# An antibody Fv against ribonuclease P protein component 2

The antibody covered a surface of ribonuclease P protein component 2 built from helices and neighbouring strands, where charged side chains lay among aromatic and aliphatic ones.

Target sequence: MMDKIKTLPSSYREKKRYIIFKIISDEPVSFEELVKAVWRSSINLLGILGVAKTNLRVFPELYDAKKKIFVVRCLPKDVELIRLSVALITEINKKSVCIYSLGVAGTLKSVKTKYYL

Starting Fv: VH: EVQLQESGPSLVKPSQTLSLTCSVTGDSITLKFWSWIRKFPGNKLEYMGYISIGGTTFYHPSLKSRISITRDTSKNQYYLQLNSVTTEDTATYYCASSDDGVWGAGTTVTVSS VL: DIVLTQSPATLSVTPGDSVSLSCRASQSVYDYLHWYQQKSHESPRLLIKYASTLESGIPSRFSGSGSGTDFTLSINSVETEDFGMYFCQQRLGPLRTFGGGTKLEIK

Here is the predicted structure of the unmutated complex.
Amino acid sequence: MMDKIKTLPSSYREKKRYIIFKIISDEPVSFEELVKAVWRSSINLLGILGVAKTNLRVFPELYDAKKKIFVVRCLPKDVELIRLSVALITEINKKSVCIYSLGVAGTLKSVKTKYYL
Amino acid sequence: EVQLQESGPSLVKPSQTLSLTCSVTGDSITLKFWSWIRKFPGNKLEYMGYISIGGTTFYHPSLKSRISITRDTSKNQYYLQLNSVTTEDTATYYCASSDDGVWGAGTTVTVSS
Amino acid sequence: DIVLTQSPATLSVTPGDSVSLSCRASQSVYDYLHWYQQKSHESPRLLIKYASTLESGIPSRFSGSGSGTDFTLSINSVETEDFGMYFCQQRLGPLRTFGGGTKLEIK
Repeated sequence: MMDKIKTLPSSYREKKRYIIFKIISDEPVSFEELVKAVWRSSINLLGILGVAKTNLRVFPELYDAKKKIFVVRCLPKDVELIRLSVALITEINKKSVCIYSLGVAGTLKSVKTKYYL
Repeated sequence: EVQLQESGPSLVKPSQTLSLTCSVTGDSITLKFWSWIRKFPGNKLEYMGYISIGGTTFYHPSLKSRISITRDTSKNQYYLQLNSVTTEDTATYYCASSDDGVWGAGTTVTVSS
Repeated sequence: DIVLTQSPATLSVTPGDSVSLSCRASQSVYDYLHWYQQKSHESPRLLIKYASTLESGIPSRFSGSGSGTDFTLSINSVETEDFGMYFCQQRLGPLRTFGGGTKLEIK
């Protein structure tokens, strides 16, 4: 049988994880400030090369300033390190914050369905 | 494939309200961000705002007092309402999916007496 | 507002030439920078997302590079269908802004 080109089984595809975080703060935090803080903390913890290997991304579309939630993508192996880097953020642009994880999902559709509707 | 189509008037008088409809096919509007963008004469693009998952809106600060973006999920449509228009609102208006980078064909609206 | 400055305003080339279009942001937008093409009488078409990721269906002669404040769209061996307007867009915050555009025209 000549195998036609197939999509790879899911075990071979690059898998991603999406960590949902909640921000507790008295003052509004802009997405720009948040992204800067997440990247800075992650680089401080992991180094520039370490962060690059995590496939780190923060989604502007999923920043909800009313619900005070945001989403960070990384590789499955890095979830706990990214949780730690975000938890270490206690101040953003002189505003006190507390940030903690609400959960982890394997797809953006699951994130949107569970946390944004 | 996601497709978007704008509809509404091509001519609006100053001080009136501009109302546009974006009809979306090929996907449900409930799980994505839906935008309005306009292109002025001279090719300047302005992001007007969006309606998010769950119905929360964002508006360009300069338009905040006179813009409204709403949706009707049963018709799979979302809407732009821009109050108190002037000739400076003459532009081609696009609806767009922020998630997919897909834009409608655009509709040109002229504001003149 | 994050201001995006595109240069040059107009770029005149012969098909087969390779070109680079510049987009500079007034502050870091990290990699939250998209590139669009708009031909006459057409809607904008997404070419590059997140500075360097080629959108599905876009020819491989297009590529994007850069991060932070300085971004480049490159077209290797321009084809006749590539003439038109090119816009960069930053998506760092909810107020998305566009560059003024670069017109790619036949020499």

All structures and outcomes here came from computation, not measurement. Numbering runs sequentially along each chain rather than following an antibody scheme. Each round edited the current lead, initially the starting Fv, and was compared with it.

## The helical patches and the ground between them

Round 1 combined heavy-chain Leu31Arg/Asp99Ser with light-chain Tyr30Thr, best thought of as a large downgrade to predicted binding. Originally, Leu31 lay against target Lys109 and Leu117, Asp99 formed a salt bridge with target Lys112, and Tyr30 covered target Val35 and Lys36. The variant could not be placed reliably, so its contacts were unknown. Adding positive charge and removing an acid near lysines may have contributed.

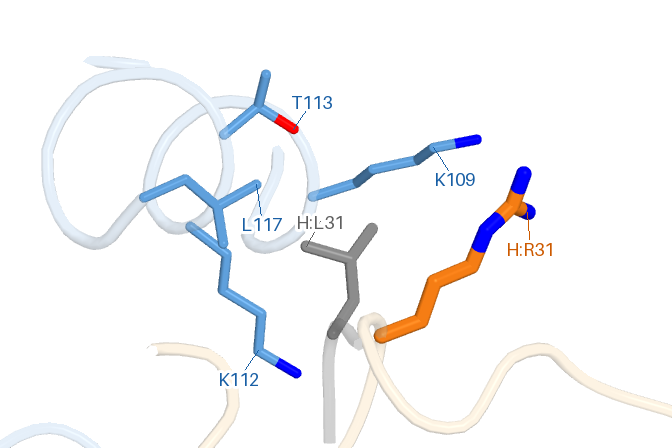
Heavy-chain Leu31Arg, laid onto the earlier design's pose near target Lys109, Lys112, Thr113 and Leu117, with the old side chain gray, the new one orange and target residues blue. Each close-up shows one of several predicted models, with close polar atoms joined by dashes; only those that persist from model to model count as bonds in the text.

For round 2, heavy-chain Phe33Ile/Thr56Asn with light-chain Tyr50Gln, the predicted call was reduced binding. Ile33 still met target Glu61, and Asn56 only grazed target Asp64. Gln50 kept the tyrosine's contact with target Arg57 and added a hydrogen bond to it. These contacts did not explain the decline.

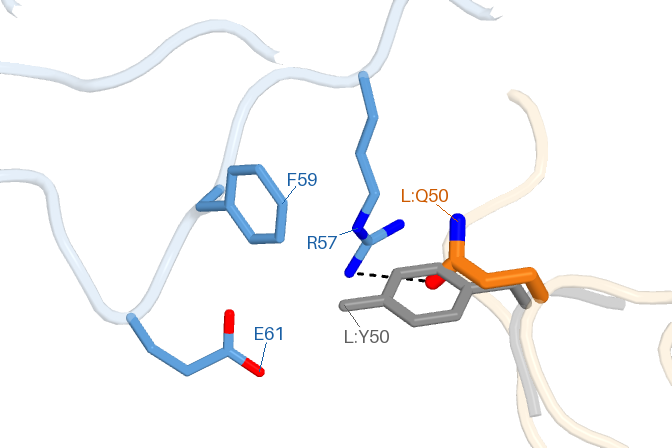
Light-chain Tyr50Gln beside target Arg57, Phe59 and Glu61.

## Around target Arg57 and Glu61

The thing to know about round 3, light-chain Thr53Glu, was that it strengthened the modelled interaction. The threonine in CDR-L2 had made no lasting contact, whereas the glutamate formed a salt bridge with target Arg57. A longer, negatively charged side chain apparently put an idle position to use. This variant became the current lead.

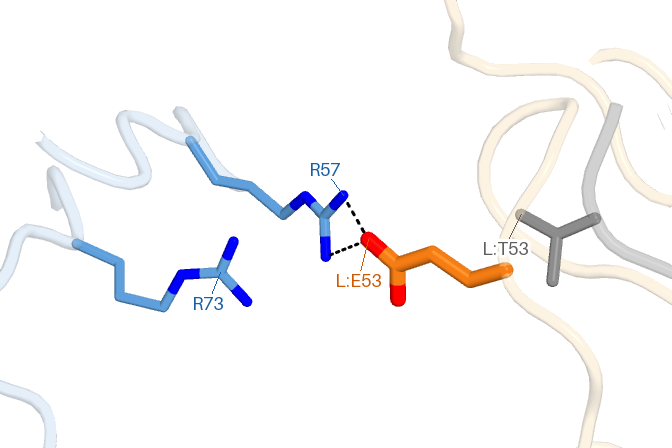
Light-chain Thr53Glu beside target Arg57 and Arg73.

If tested, round 4's heavy-chain Ser98Arg with light-chain Ser56Arg would be expected to fall behind the current lead. Arg56 stayed clear of the target. Arg98 rested against target Glu61, which the serine had only brushed, and hydrogen-bonded to its backbone. However, heavy-chain Asp99 now sat close to that same acid, and heavy-chain Leu31 lost its backbone hydrogen bond to target Lys112. These costs may have outweighed the new contacts.

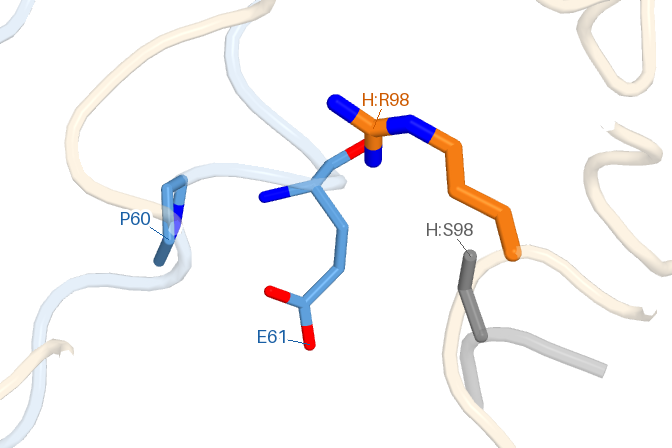
Heavy-chain Ser98Arg beside target Pro60 and Glu61.

Round 5, heavy-chain Leu31Gln with light-chain Leu92Ile/Arg96Ala, amounted to a large predicted downgrade. Gln31 merely skimmed the target's C-terminal end, where leucine had been well seated. Ile92 touched target Val35 instead of Phe31 and Glu32, and Ala96 lost the arginine's faint contact with target Pro60 and Glu61. Poorer nonpolar fit at either leucine site was a plausible cause.

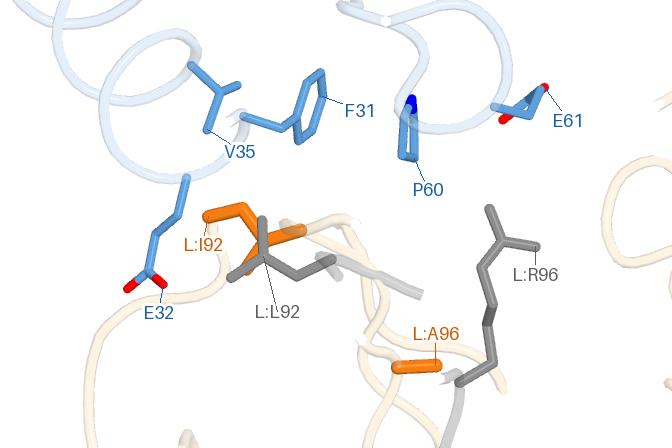
Light-chain Leu92Ile/Arg96Ala near target Phe31, Glu32, Val35, Pro60 and Glu61.

## The basic residues and their nonpolar neighbours

Round 6 joined heavy-chain Ile53Leu/Asp99Glu to light-chain Asp31Glu, and the prediction was enhanced binding. Leu53 kept isoleucine's contacts with target Lys112, Tyr116 and Leu117, while Glu99 preserved the salt bridge to Lys112. Light-chain Asp31, bridged to target Arg57 in the starting Fv, made only marginal contact in the current lead; Glu31 restored the bridge. Glutamate's extra methylene may have supplied useful reach, though no edit was isolated. All three were carried forward.

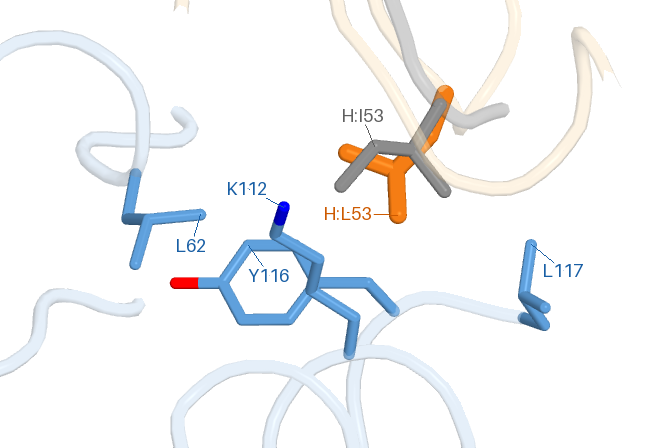
Heavy-chain Ile53Leu among target Leu62, Lys112, Tyr116 and Leu117.

In round 7, light-chain Glu53Arg greatly weakened the computed interaction. Glu53 had by then been pairing with both target Arg57 and Arg73, and the replacement set a positive charge beside them. Together with round 3, this lone reversal pointed to charge complementarity, rather than length alone, as what the position needed.

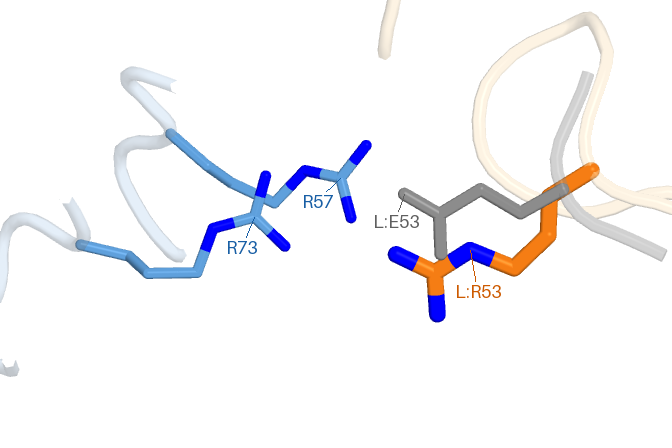
Light-chain Glu53Arg beside target Arg57 and Arg73.

Put to a test, round 8's heavy-chain Leu53Met with light-chain Tyr30His/Arg96Val should trail the current lead, according to the prediction. Met53 retained target Lys112 and Tyr116 but let go of Leu117. His30 touched target Lys36 rather than Val35, and Val96 gave up a salt bridge that Arg96 had been making with target Glu61. Any of these losses could have mattered.

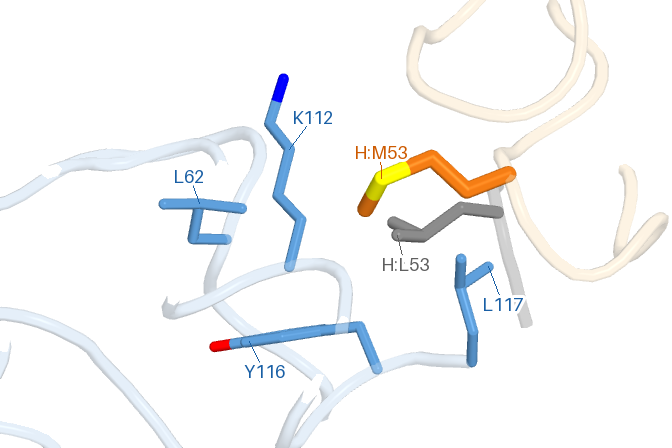
Heavy-chain Leu53Met among target Leu62, Lys112, Tyr116 and Leu117.

## CDR-H1 and CDR-L1 against the target helices

Round 9, heavy-chain Phe33His with light-chain Arg96Met, could be regarded as neutral for predicted binding, and the current lead stayed. His33 kept phenylalanine's contact with target Glu61 but not with Leu62, and Met96 lost the salt bridge to Glu61. That bridge therefore seemed dispensable, unless histidine compensated for it.

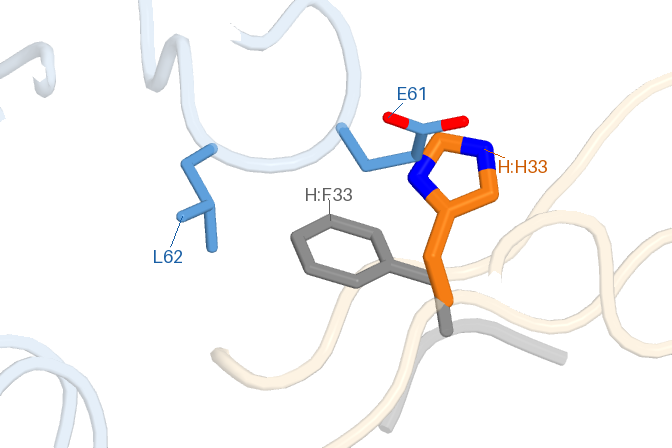
Heavy-chain Phe33His beside target Glu61 and Leu62.

The call on round 10, heavy-chain Phe33Gln with light-chain Tyr30Phe, was stronger predicted binding. Gln33 stayed against target Glu61 and left Leu62, which heavy-chain Leu53 picked up. Phe30 covered target Val35 and Lys36, where tyrosine had been touching only Val35. Heavy-chain Leu31 also settled against target Lys112, while light-chain Arg96 lost its salt bridge. A polar amide beside an acid and a plain ring on nonpolar surface both made chemical sense, but the credit could not be divided. Both edits entered the current lead.

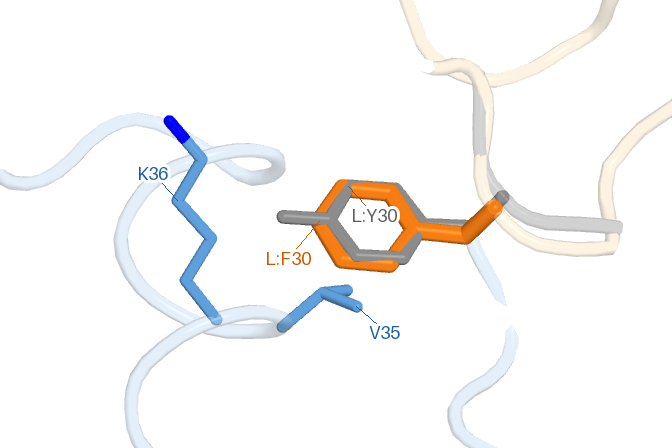
Light-chain Tyr30Phe beside target Val35 and Lys36.

## The central strand and its surroundings

The main point about round 11, heavy-chain Thr30Asn/Ser52Ile with light-chain Glu31Tyr, was a much weaker modelled interaction. Both heavy-chain positions remained at the fringe of the interface. Tyr31 lay against target Trp39 and Arg57 and hydrogen-bonded to the Val58 backbone, but gave up the salt bridge to Arg57. Light-chain Glu53 regained target Arg73. The added contacts may have been a poor exchange for the charge pair at light-chain 31, although the heavy-chain edits could also have cost something.

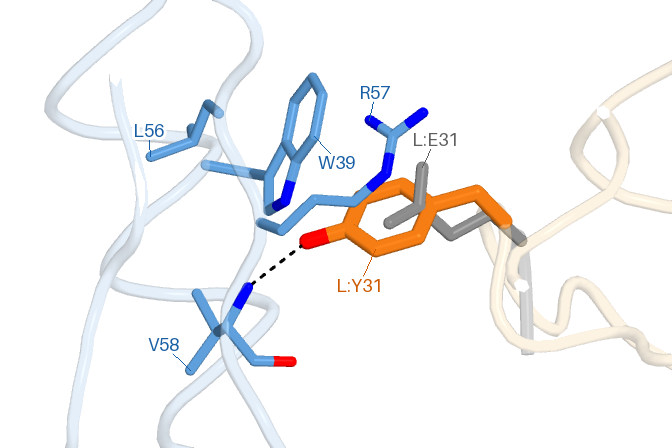
Light-chain Glu31Tyr near target Trp39, Leu56, Arg57 and Val58.

In an experiment, round 12's light-chain Glu31Ser/Tyr50Phe would be expected to finish behind the current lead. Phe50 leaned on target Arg57 as tyrosine had, whereas the short, neutral Ser31 lost the salt bridge and made no consistent contact. This again suggested a preference for an acid at light-chain 31, without ruling out a role for the Tyr50 hydroxyl.

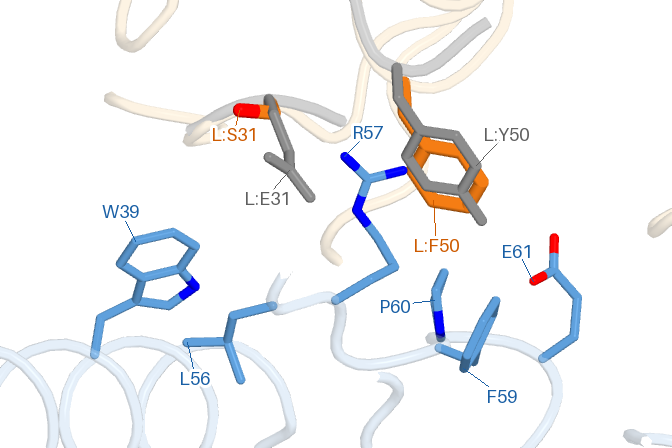
Light-chain Glu31Ser/Tyr50Phe near target Trp39, Leu56, Arg57, Phe59, Pro60 and Glu61.

Round 13, heavy-chain Glu99Ser with light-chain Phe30Tyr/Tyr32Phe, was a steep downgrade in computed binding. Ser99 lost both the salt bridge to target Lys112 and the contact with Glu61, and Tyr30 no longer reached target Lys36. Phe32 still sat among target Phe31, Val35 and Pro60 but lacked tyrosine's hydrogen bond to the Val58 backbone. The missing polar links offered a likely, though unseparated, explanation.

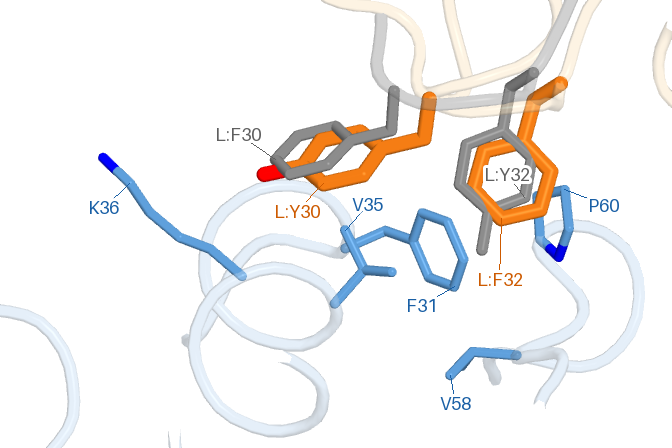
Light-chain Phe30Tyr/Tyr32Phe near target Phe31, Val35, Lys36, Val58 and Pro60.

## The contacts flanking target Glu61

For round 14, heavy-chain Ser52Tyr, the predicted verdict was reduced binding. The ring only brushed target Glu61, as serine had, while neighbouring heavy-chain Leu53 lost target Leu62. Extra bulk seemed to disturb CDR-H2 without earning a contact, a reading also compatible with the isoleucine of round 11.

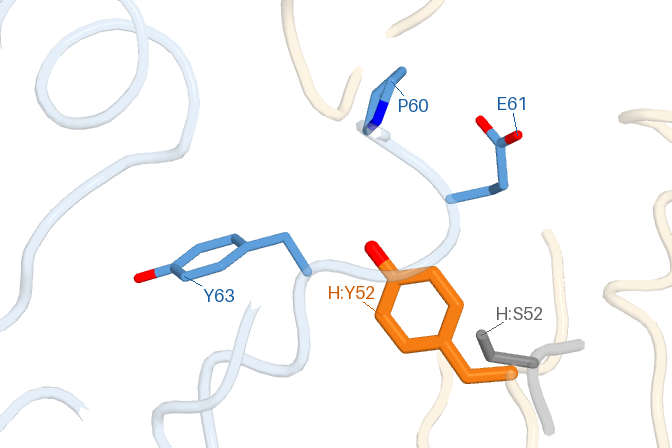
Heavy-chain Ser52Tyr near target Pro60, Glu61 and Tyr63.

What stood out about round 15, heavy-chain Gln33Ala with light-chain Glu53Leu/Leu92Ala, was a sharply weakened predicted interaction. Ala33 no longer reached target Glu61, and light-chain Leu53 could not form a salt bridge with target Arg57. Ala92 scarcely met target Phe31 and Glu32, which leucine had covered. Lost charge and lost side-chain volume probably both contributed.

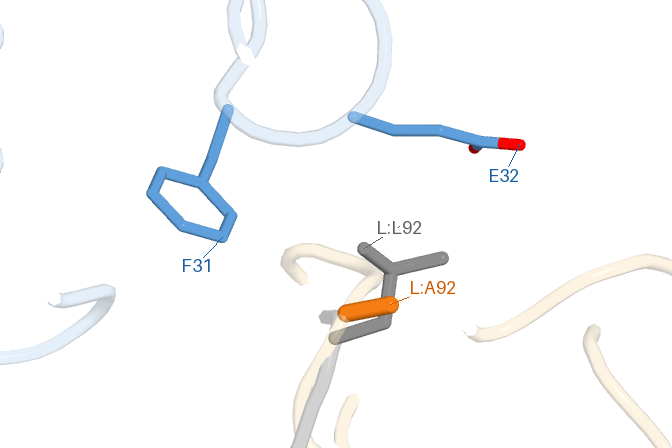
Light-chain Leu92Ala beside target Phe31 and Glu32.

## CDR-H3 and CDR-L1 at the target surface

Were round 16's heavy-chain Glu99Arg tested, the prediction would put it far behind the current lead. The salt bridge to target Lys112 vanished, and arginine only grazed that lysine and Leu108. Other contacts went too: heavy-chain Gln33 with target Glu61, heavy-chain Leu53 with Leu62, and light-chain Gln27 with Glu32. With both serine variants also faring badly, this single edit suggested that an acid here helped seat the whole Fv.

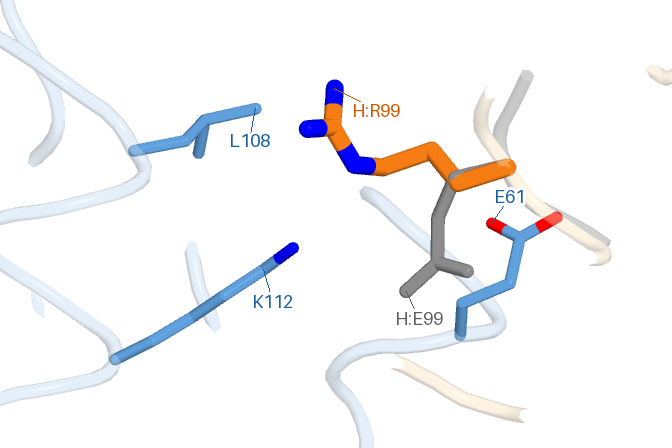
Heavy-chain Glu99Arg near target Glu61, Leu108 and Lys112.

Round 17, light-chain Tyr32Asp, counted as a severe downgrade to predicted binding. Tyrosine had nestled among target Phe31, Val35 and Pro60 while hydrogen-bonding to the Val58 backbone. With aspartate, no trustworthy arrangement of the complex emerged. A short, charged side chain presumably could neither fill this nonpolar site nor reach that backbone.

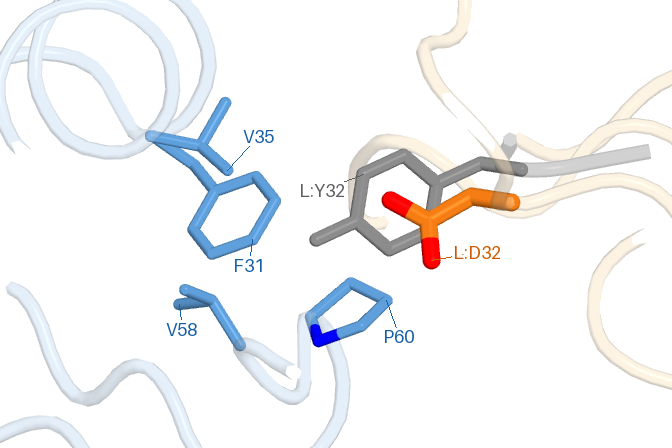
Light-chain Tyr32Asp near target Phe31, Val35, Val58 and Pro60.

## The whole interface

The best design was that of round 10, carrying heavy-chain Phe33Gln/Ile53Leu/Asp99Glu and light-chain Tyr30Phe/Asp31Glu/Thr53Glu. Its interface was modelled with confidence, and its predicted binding was far better than that of the starting Fv.

Final Fv: VH: EVQLQESGPSLVKPSQTLSLTCSVTGDSITLKQWSWIRKFPGNKLEYMGYISLGGTTFYHPSLKSRISITRDTSKNQYYLQLNSVTTEDTATYYCASSEDGVWGAGTTVTVSS VL: DIVLTQSPATLSVTPGDSVSLSCRASQSVFEYLHWYQQKSHESPRLLIKYASELESGIPSRFSGSGSGTDFTLSINSVETEDFGMYFCQQRLGPLRTFGGGTKLEIK

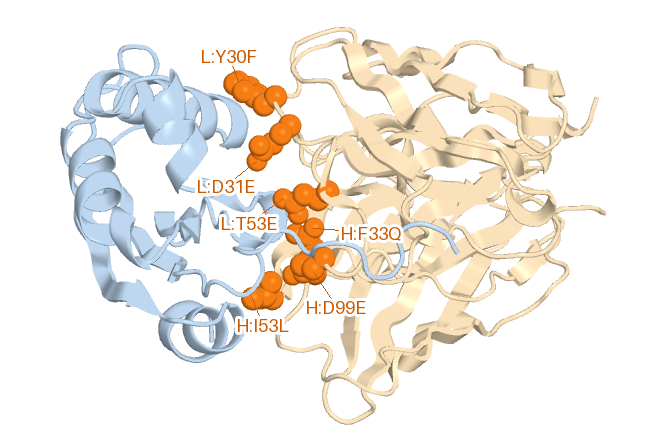
The final complex, with the target pale blue, the binder pale orange and side chains that differ from the start as orange spheres.

The predictions favored acids facing the target's basic residues: glutamate at light-chain 53 and 31 for Arg57, and at heavy-chain 99 for Lys112. They also favored light-chain Tyr32, with its ring in the Phe31, Val35 and Pro60 site and its hydrogen bond to the Val58 backbone.

On evidence from combined edits only, they favored leucine at heavy-chain 31 and 53 against the target's C-terminal end, leucine at light-chain 92 against Phe31 and Glu32, and light-chain Phe30 over Val35 and Lys36. Light-chain Tyr50 remained against Arg57. Target Glu61 was met by heavy-chain Gln33 and by light-chain Arg91, whose salt bridge was never probed by an edit.

The clearest things to avoid, as predicted, were arginine at light-chain 53 or heavy-chain 99, aspartate at light-chain 32 and bulk at heavy-chain 52. Overall, the predictions favored acids that reached the target's positive charges, surrounded by well-fitted nonpolar side chains.